# Tuning a Minibinder Against a CBM11 Domain: A Worked Example

## The starting design and how it sits

The target is a CBM11 domain-containing protein from an Opitutaceae bacterium; family 11 modules are known for binding carbohydrates.

Target sequence: MKIPRSFSFVVGFLVAVAGLHAQGTAPFTFHDKPWRGLPTGPAKTEDKVRDGGAPFTLRWDAGKPGTNNIDFRFTSRDFSGYDTLSFWVYAEKATFATIQVLFISPTTMGEADVYEADFSVDTEGKWAKYTLALDSFRKSRNPAGWDQITGIHFTTNRHGNAPVEGTVLFFSDMQLELSK

The binder is a 93-residue helical minibinder.

Starting design: SKKNYKKLKPLSKEEKEKEFDELRKALEKEWPKYEKKFLKAAKKRANEPPLDEDEAPYNPEGFAFDYEAMIDFFPAKYRDDFQRLFTLAYLLQ

Backbone model:
């Protein structure tokens, strides 16, 4: 195993994005996709379901060793027509864990070439909607562009963050959308 | 963590680089003890059939996923070492 010192290197650059609408205005959903982990991914479940939402949720124990990284990986997609990632979370405990959200857009550093944002687990015992503007995601390394996304990744252990015990999350209605 | 950030931020660049390199080498020395479990999990995932027509095959050589995932294969006593390593990488960027 080699851990390069530069794996978190950030190159700042200006990206001019024309309003691209090639993929239309219909939401692109993630909650219904095959999320994986290494060694353990989230579980599709009907044990906790949001009223008025999808008939199942994704349960992720983000505080337990072995489940700190979950992803859905796909062939390249053009997400430049969206402006927002939204999802509902039911957290068993408001642990204030920081969850990093990554969109992978590989160039020279592969899966390290990402757009990233985060949210904090700051609610418990109820469904709460989280909304992340795509233009608030910052670049890490050299992502190719929002028109060349190959995956979405949630992690608890980026940038010196640590998993927080008891951080059990249920996701509902996770999607990209155009709100403007 | 915030605790690691406060301890490491005041170090000079040279001190951060030295600590990063020493910590990286120490963790790499220990990795063979846990690598078999990782390779078993990675092989299992790589062999799972896609469940969505767009799902891409798993590539265990992805930089971001492999580094974040390695912490899950070490015993819990190494967790602070990884957090210090990742904090140093962040501060050195």
């Amino acid at each position: 195993m080699k851990i390069p010192r530069s794996f978190s290197f950030v190159v700042g650059f200006l990206v001019a994005v024309a309003g691209l609408h090639a993929q239309g205005t219909a939401p692109f959903t993630f909650h219904d996709k095959p999320w994986r982990g290494l060694p353990t991914g989230p579980a599709k479940t009907e044990d906790k379901v949001r009223d008025g939402g999808a008939p199942f949720t994704l349960r992720w124990d983000a505080g337990k060793p072995g489940t700190n990284n979950i992803d859905f990986r796909f062939t390249s997609r053009d997400f430049s027509g969206y402006d927002t990632l939204s999802f509902w979370v039911y957290a068993e405990k408001a642990t204030f864990a920081t969850i990093q959200v990554l969109f992978i857009s590989p160039t020279t550093m592969g899966e390290a070439d990402v757009y990233e944002a985060d949210f904090s687990v700051d609610t418990e015992g109820k469904w709460a909607k989280y909304t992340l503007a795509l233009d608030s995601f910052r670049k890490s390394r050299n992502p190719a562009g929002w028109d060349q996304i190959t995956g979405i990744h949630f992690t608890t252990n980026r940038h010196g963050n640590a998993p927080v015990e008891g951080t059990v999350l249920f996701f509902s209605d996770m999607q990209l959308e155009l709100s403007k | 963590s915030k605790k690691n950030y406060k301890k490491l931020k005041p170090l000079s660049k040279e001190e951060k680089e030295k600590e990063f390199d020493e910590l990286r080498k120490a963790l790499e020395k220990e990795w063979p003890k846990y690598e078999k479990k990782f390779l078993k999990a990675a092989k299992k995932r790589a062999n799972e059939p896609p469940l969505d027509e767009d799902e891409a095959p798993y590539n265990p050589e992805g930089f971001a996923f492999d580094y974040e995932a390695m912490i899950d294969f070490f015993p819990a006593k190494y967790r602070d070492d990884f957090q210090r390593l990742f904090t140093l990488a962040y501060l050195l960027q």

Everything reported here, pose and ranking alike, is a model's prediction; nothing was measured in the laboratory.

In the modelled complex, the binder's helix 2 lay along the target's N-terminal segment. Binder Phe20, Arg24 and Trp31 covered target residues between Met1 and Arg5, and binder Asp21 formed a salt bridge with target Arg5. Further along, binder Phe38 and Ala41 rested on target Leu38 and Pro39, while binder Arg45 paired with target Asp71. In the loop that followed, binder Glu48 and Glu55 both formed salt bridges with target Arg36. Helix 3 brought binder Glu68 to target Arg158 and binder Asp72 to the loop at target Gly66 and Asn68. Helix 4 added contacts near target His159 and Gly160.

Each mutant below was compared with the working design, the best found up to that point.

## Asp72Leu

The first mutant carried a single replacement in helix 3, Asp72Leu, and its predicted affinity decreased. The side chain of Asp72 had hydrogen-bonded to the backbone of target Gly66 and Asn68, and the residue also packed against both. Leucine is nonpolar and cannot form such bonds through its side chain, which probably explains the drop. The model could not place this mutant with confidence, so its new contacts are unknown. The starting design remained the working design.

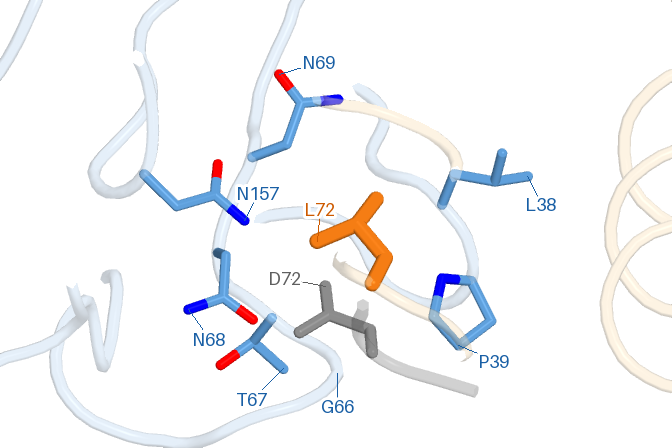
Close-up of Asp72Leu, with the old side chain in gray, the new one in orange and target residues, including Gly66, Asn68 and Asn69, in blue. The close-ups each come from a single predicted structure, whose polar contacts are dashed; some don't hold up in repeat predictions, and the text doesn't count them.

## Glu68Tyr/Asp72Leu

Next, Asp72Leu was combined with Glu68Tyr, one helical turn earlier. This mutant was predicted to bind far more weakly than the working design, which stayed in place. Glu68 had made a salt bridge with target Arg158, and its backbone had hydrogen-bonded to target Asn69 and Asn157. Tyrosine has no negative charge to offer Arg158, a likely contributor to the larger fall. Again, no reliable pose was available to show what replaced those contacts.

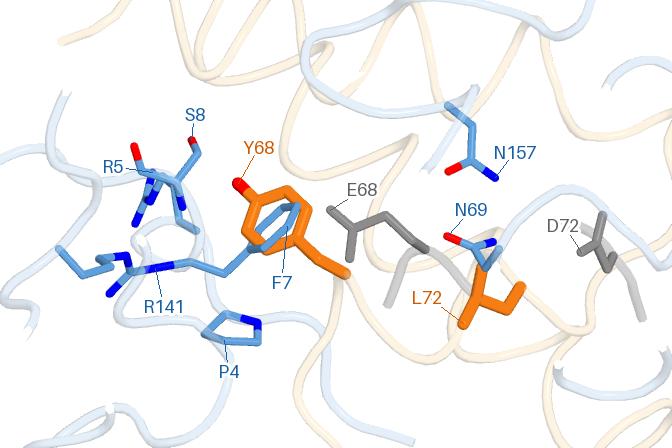
Close-up of Glu68Tyr/Asp72Leu, the mutant laid onto the earlier design's pose, with target residues including Arg5, Asn69 and Asn157.

## Glu68Asp/Asp72Glu

The same two positions then received Glu68Asp and Asp72Glu, which exchanged the lengths of the two acids. Predicted affinity increased, and this double mutant became the working design. Asp68 kept the salt bridge with target Arg158 and the backbone hydrogen bonds to Asn69 and Asn157. The side chain of Glu72 now hydrogen-bonded to the backbone of target Gly66, Thr67 and Asn68, and the residue also bonded to Asn69. The longer acid's wider reach may have helped, but the pose shifted and the pair was tested together, so neither replacement can claim the gain.

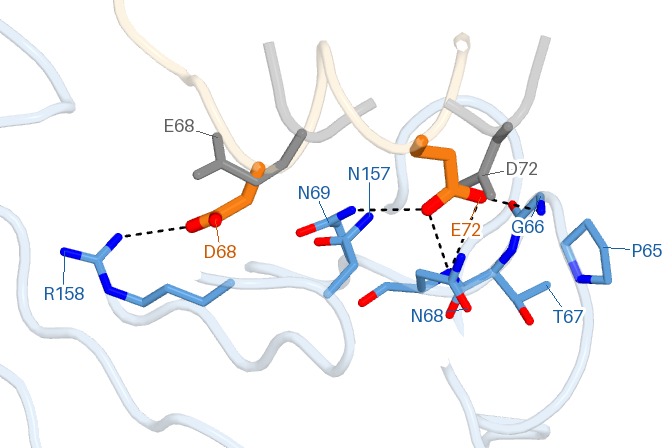
Close-up of Glu68Asp/Asp72Glu, with target residues including Gly66, Thr67, Asn68, Asn69 and Arg158.

## Leu92Tyr

Leu92Tyr changed a residue near the end of helix 4. The mutant was predicted to bind more weakly, and the working design was retained. Neither leucine nor tyrosine had a steady contact with the target here, so the interface does not explain the result.

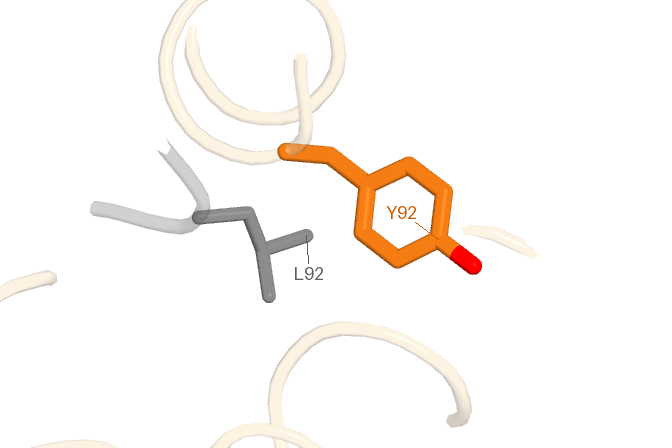
Close-up of Leu92Tyr, the old binder laid onto the new pose, with no target residue near enough to be drawn.

## Arg45Phe/Glu61Gln

This mutant joined Arg45Phe, in helix 2, to Glu61Gln, in the loop before helix 3. Its predicted affinity fell sharply, and the working design did not change. Arg45 had packed on target Arg36 and Leu38 and formed a salt bridge with target Asp71, although it also sat close to the like charge of target Arg73. Phenylalanine cannot neutralize Asp71, a plausible cause of the loss. Glu61 had no steady target contact, but because the two changed together, its share remains open. The mutant's own pose was too uncertain to read.

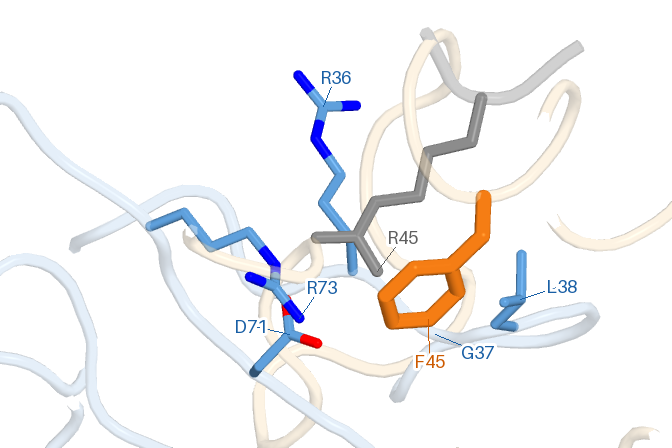
Close-up of Arg45Phe, the mutant laid onto the earlier design's pose, with target residues including Arg36, Leu38, Asp71 and Arg73.

## Glu48Ser

Glu48Ser altered a loop residue that formed a salt bridge with target Arg36. Predicted affinity was essentially unchanged, and the working design was kept. Serine is short and uncharged, and it made only slight contact with Arg36. The salt bridge may have been dispensable because binder Glu55 also engaged Arg36.

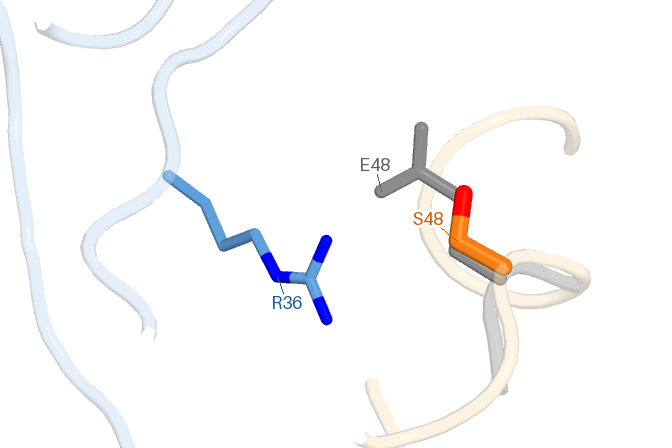
Close-up of Glu48Ser, with target residue Arg36.

## Glu72Thr

With Glu72Thr, helix 3 was revisited, this time with a single replacement. The mutant was predicted to bind more weakly, so Glu72 stayed. Threonine hydrogen-bonded to target Asn69 and Asn157, but the bonds to the backbone of Gly66, Thr67 and Asn68 disappeared, as did the packing there. Its shorter side chain probably could not span that loop. The pose also shifted, and the salt bridge between binder Asp66 and target Arg73 was lost.

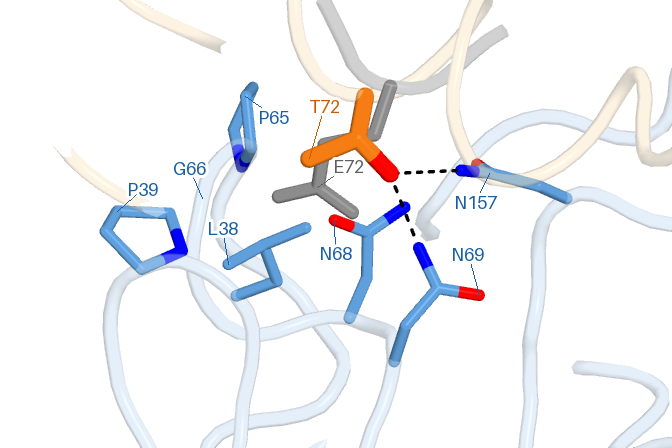
Close-up of Glu72Thr, with target residues including Gly66, Asn68, Asn69 and Asn157.

## Glu72Leu/Phe73Asp

Here Glu72Leu was paired with Phe73Asp at the neighboring position. Predicted affinity dropped steeply, and the working design was unaffected. Glu72 had served the polar loop at target Gly66 to Asn68, while Phe73 had packed on target Leu38 and Pro39. The pair put a nonpolar side chain in the polar site and a charged one in the nonpolar site, a likely mismatch on both counts. No trustworthy pose emerged, and the separate contributions cannot be divided.

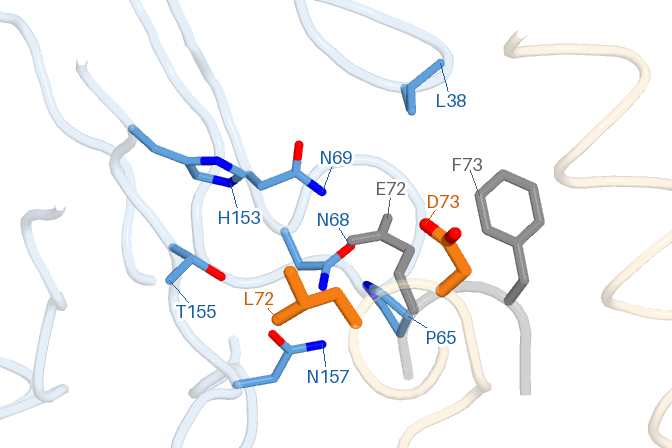
Close-up of Glu72Leu/Phe73Asp, with target residues including Leu38, Asn68, Asn69 and Asn157.

## Arg45Gln/Glu61Asp

Positions 45 and 61 changed together once more, as Arg45Gln and Glu61Asp. The mutant was predicted to bind much more weakly, leaving the working design as it was. Glutamine is polar but uncharged, so it could not have kept the salt bridge with target Asp71, which probably mattered. Glu61 again had no steady contact to lose, though its replacement was not tested alone. The predicted pose was not dependable.

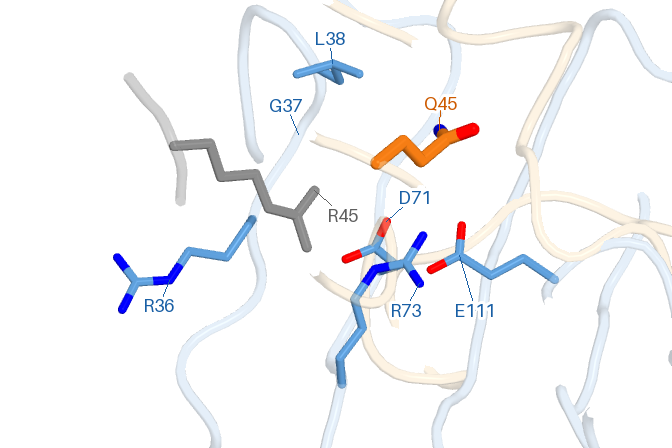
Close-up of Arg45Gln, the mutant laid onto the earlier design's pose, with target residues including Arg36, Leu38, Asp71 and Arg73.

## Gly62Leu

Gly62Leu placed a larger, nonpolar side chain in the loop before helix 3. Predicted affinity increased, and the mutant became the working design. Gly62 had made no steady contact, and Leu62 only grazed target Glu111, so direct contact hardly accounts for the gain. Elsewhere, binder Phe63 now packed on target Arg73, Arg79 on Pro163 and Leu85 on Ile3, while the salt bridge from binder Asp52 to target Lys33 was lost.

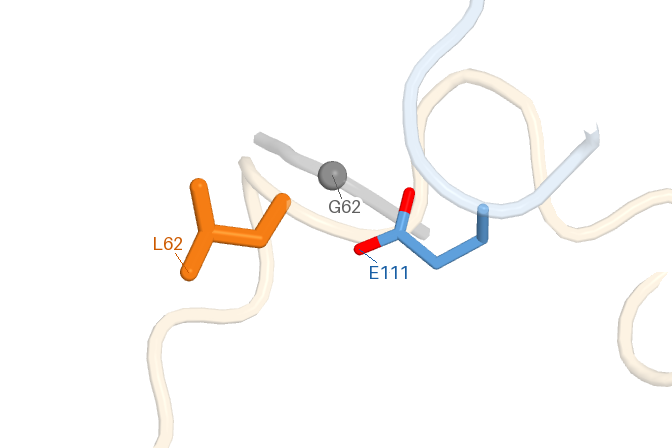
Close-up of Gly62Leu, with target residue Glu111.

## Tyr67Glu

Tyr67Glu changed a helix 3 residue that faced the target's N-terminus. Predicted affinity decreased markedly, and Tyr67 was retained. The tyrosine had packed on target Met1 and Ala112, and its side chain had hydrogen-bonded to the backbone of Lys2. Glutamate formed a salt bridge with target Arg141 instead. That new bond apparently did not repay the loss of a large aromatic surface.

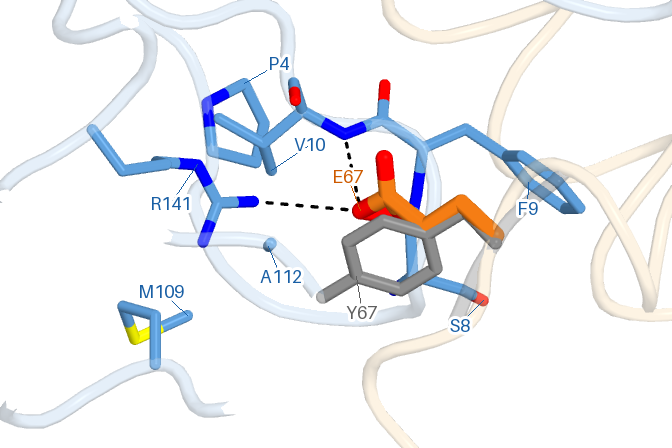
Close-up of Tyr67Glu, with target residues including Pro4, Ala112 and Arg141.

## Phe82Tyr

In helix 4, Phe82Tyr added a single hydroxyl group. The mutant was predicted to bind more weakly, and the working design stood. Phe82 had packed on target Met1, whereas Tyr82 packed on His159. The more polar ring may suit the greasy methionine less well, though several contacts elsewhere also changed.

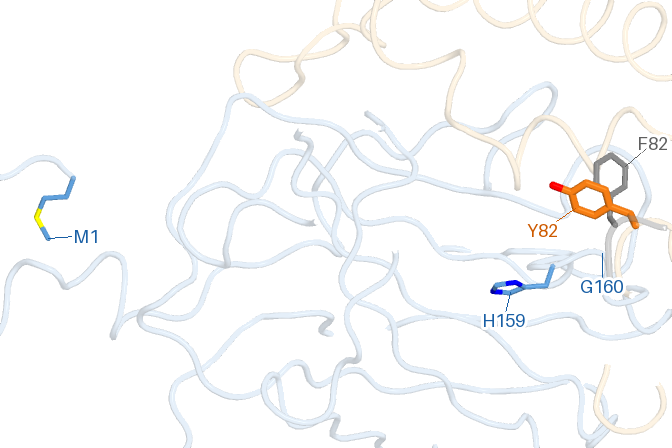
Close-up of Phe82Tyr, with target residues Met1, His159 and Gly160.

## Asp68Tyr

Asp68Tyr tested position 68 by itself. The outcome was a large decrease in predicted affinity, and Asp68 was kept. Asp68 had formed a salt bridge with target Arg158, and its side chain had hydrogen-bonded to the backbone of His159. Tyr68 kept only the backbone bond to Asn157 and some packing there. Losing the negative charge beside Arg158 is the likeliest reason.

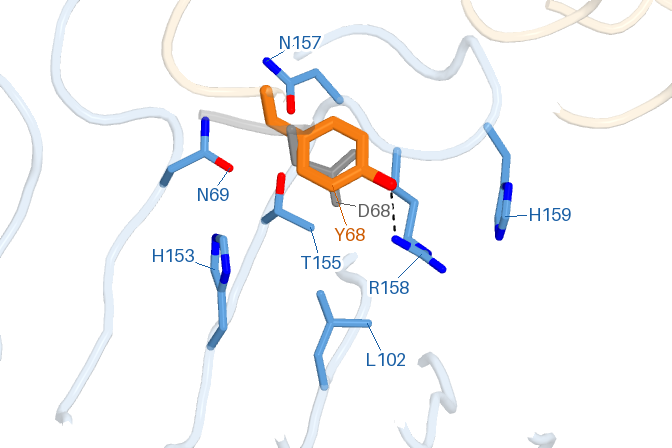
Close-up of Asp68Tyr, with target residues including Asn69, Asn157, Arg158 and His159.

## Glu17His/Phe65Met

This mutant combined Glu17His, in helix 2, with Phe65Met, in the loop before helix 3. Its predicted affinity was about the same, so the working design was not replaced. Position 17 had no steady target contact before or after. Both phenylalanine and methionine packed on target Met109, as might be expected of two large nonpolar side chains.

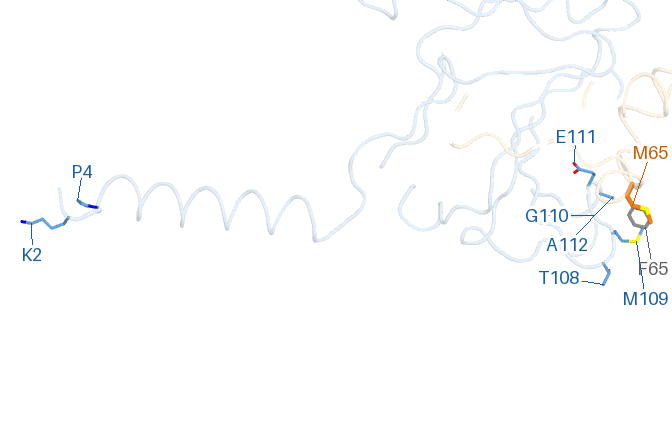
Close-up of Phe65Met, with target residues including Thr108, Met109 and Glu111.

## Arg79Thr

Arg79Thr shortened a helix 4 side chain and removed its charge. The mutant was predicted to bind far more weakly, and Arg79 remained. The arginine had packed on target Gly160 and Pro163, and its side chain had hydrogen-bonded to the backbone of Asn161. Threonine, probably too short to reach as far, merely brushed Ala162. The pose shifted too, and the salt bridge between binder Asp66 and target Arg73 was lost.

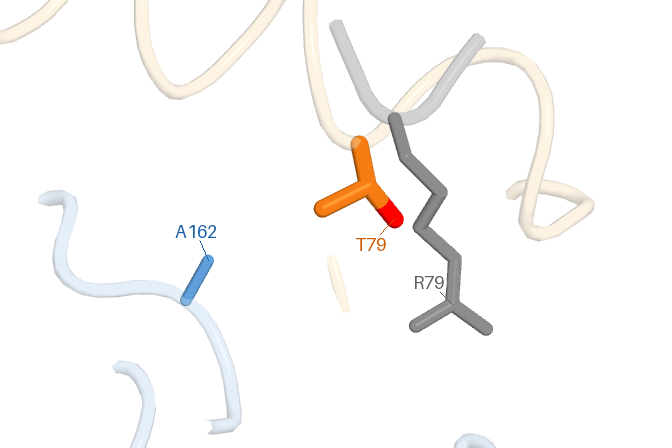
Close-up of Arg79Thr, the old binder laid onto the new pose, with target residue Ala162.

## The final design

The overall best was the working design carrying Glu68Asp, Asp72Glu and Gly62Leu. It was predicted to bind far more tightly than the starting design.

Final design: SKKNYKKLKPLSKEEKEKEFDELRKALEKEWPKYEKKFLKAAKKRANEPPLDEDEAPYNPELFAFDYDAMIEFFPAKYRDDFQRLFTLAYLLQ

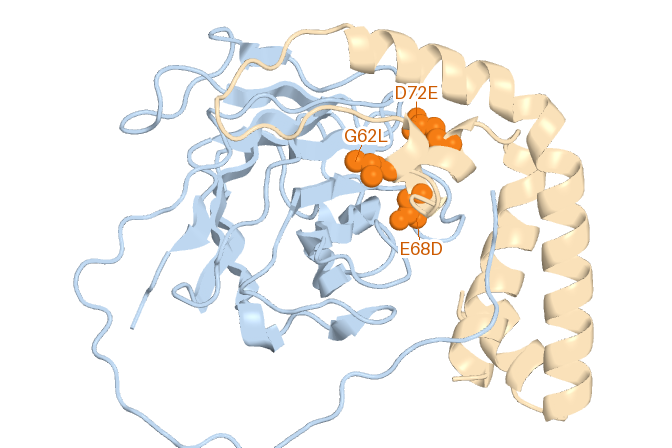
The whole final complex, with the target in pale blue, the binder in pale orange and the side chains that differ from the start as orange spheres.

## What this target wants from a binder

The predictions favor acids on helix 3 where the target offers a basic residue and exposed backbone. At position 72, glutamate suited the loop from Gly66 to Asn69; threonine did worse alone, and leucine did worse in every mutant that carried it. At position 68, an acid facing Arg158 was favored over tyrosine. Whether aspartate beats glutamate there is unsettled, since that exchange was tested only alongside Asp72Glu.

They also favor arginine at two places: position 79, to reach Gly160, Asn161 and Pro163, and position 45, to pair with Asp71. The second lesson is less certain, because position 61 changed each time.

Around the target's N-terminus, aromatic side chains are preferred: tyrosine at 67 and phenylalanine at 82. Phenylalanine at 73 fits nonpolar Leu38 and Pro39, though it was tested only together with position 72. Leucine was favored over glycine at 62 and over tyrosine at 92, for reasons the contacts leave unclear.

Position 48 appears tolerant, and position 65 seems to accept either phenylalanine or methionine. The main things to avoid are nonpolar side chains at the polar loop, loss of charge opposite Arg158 or Asp71, and a charge in place of Tyr67.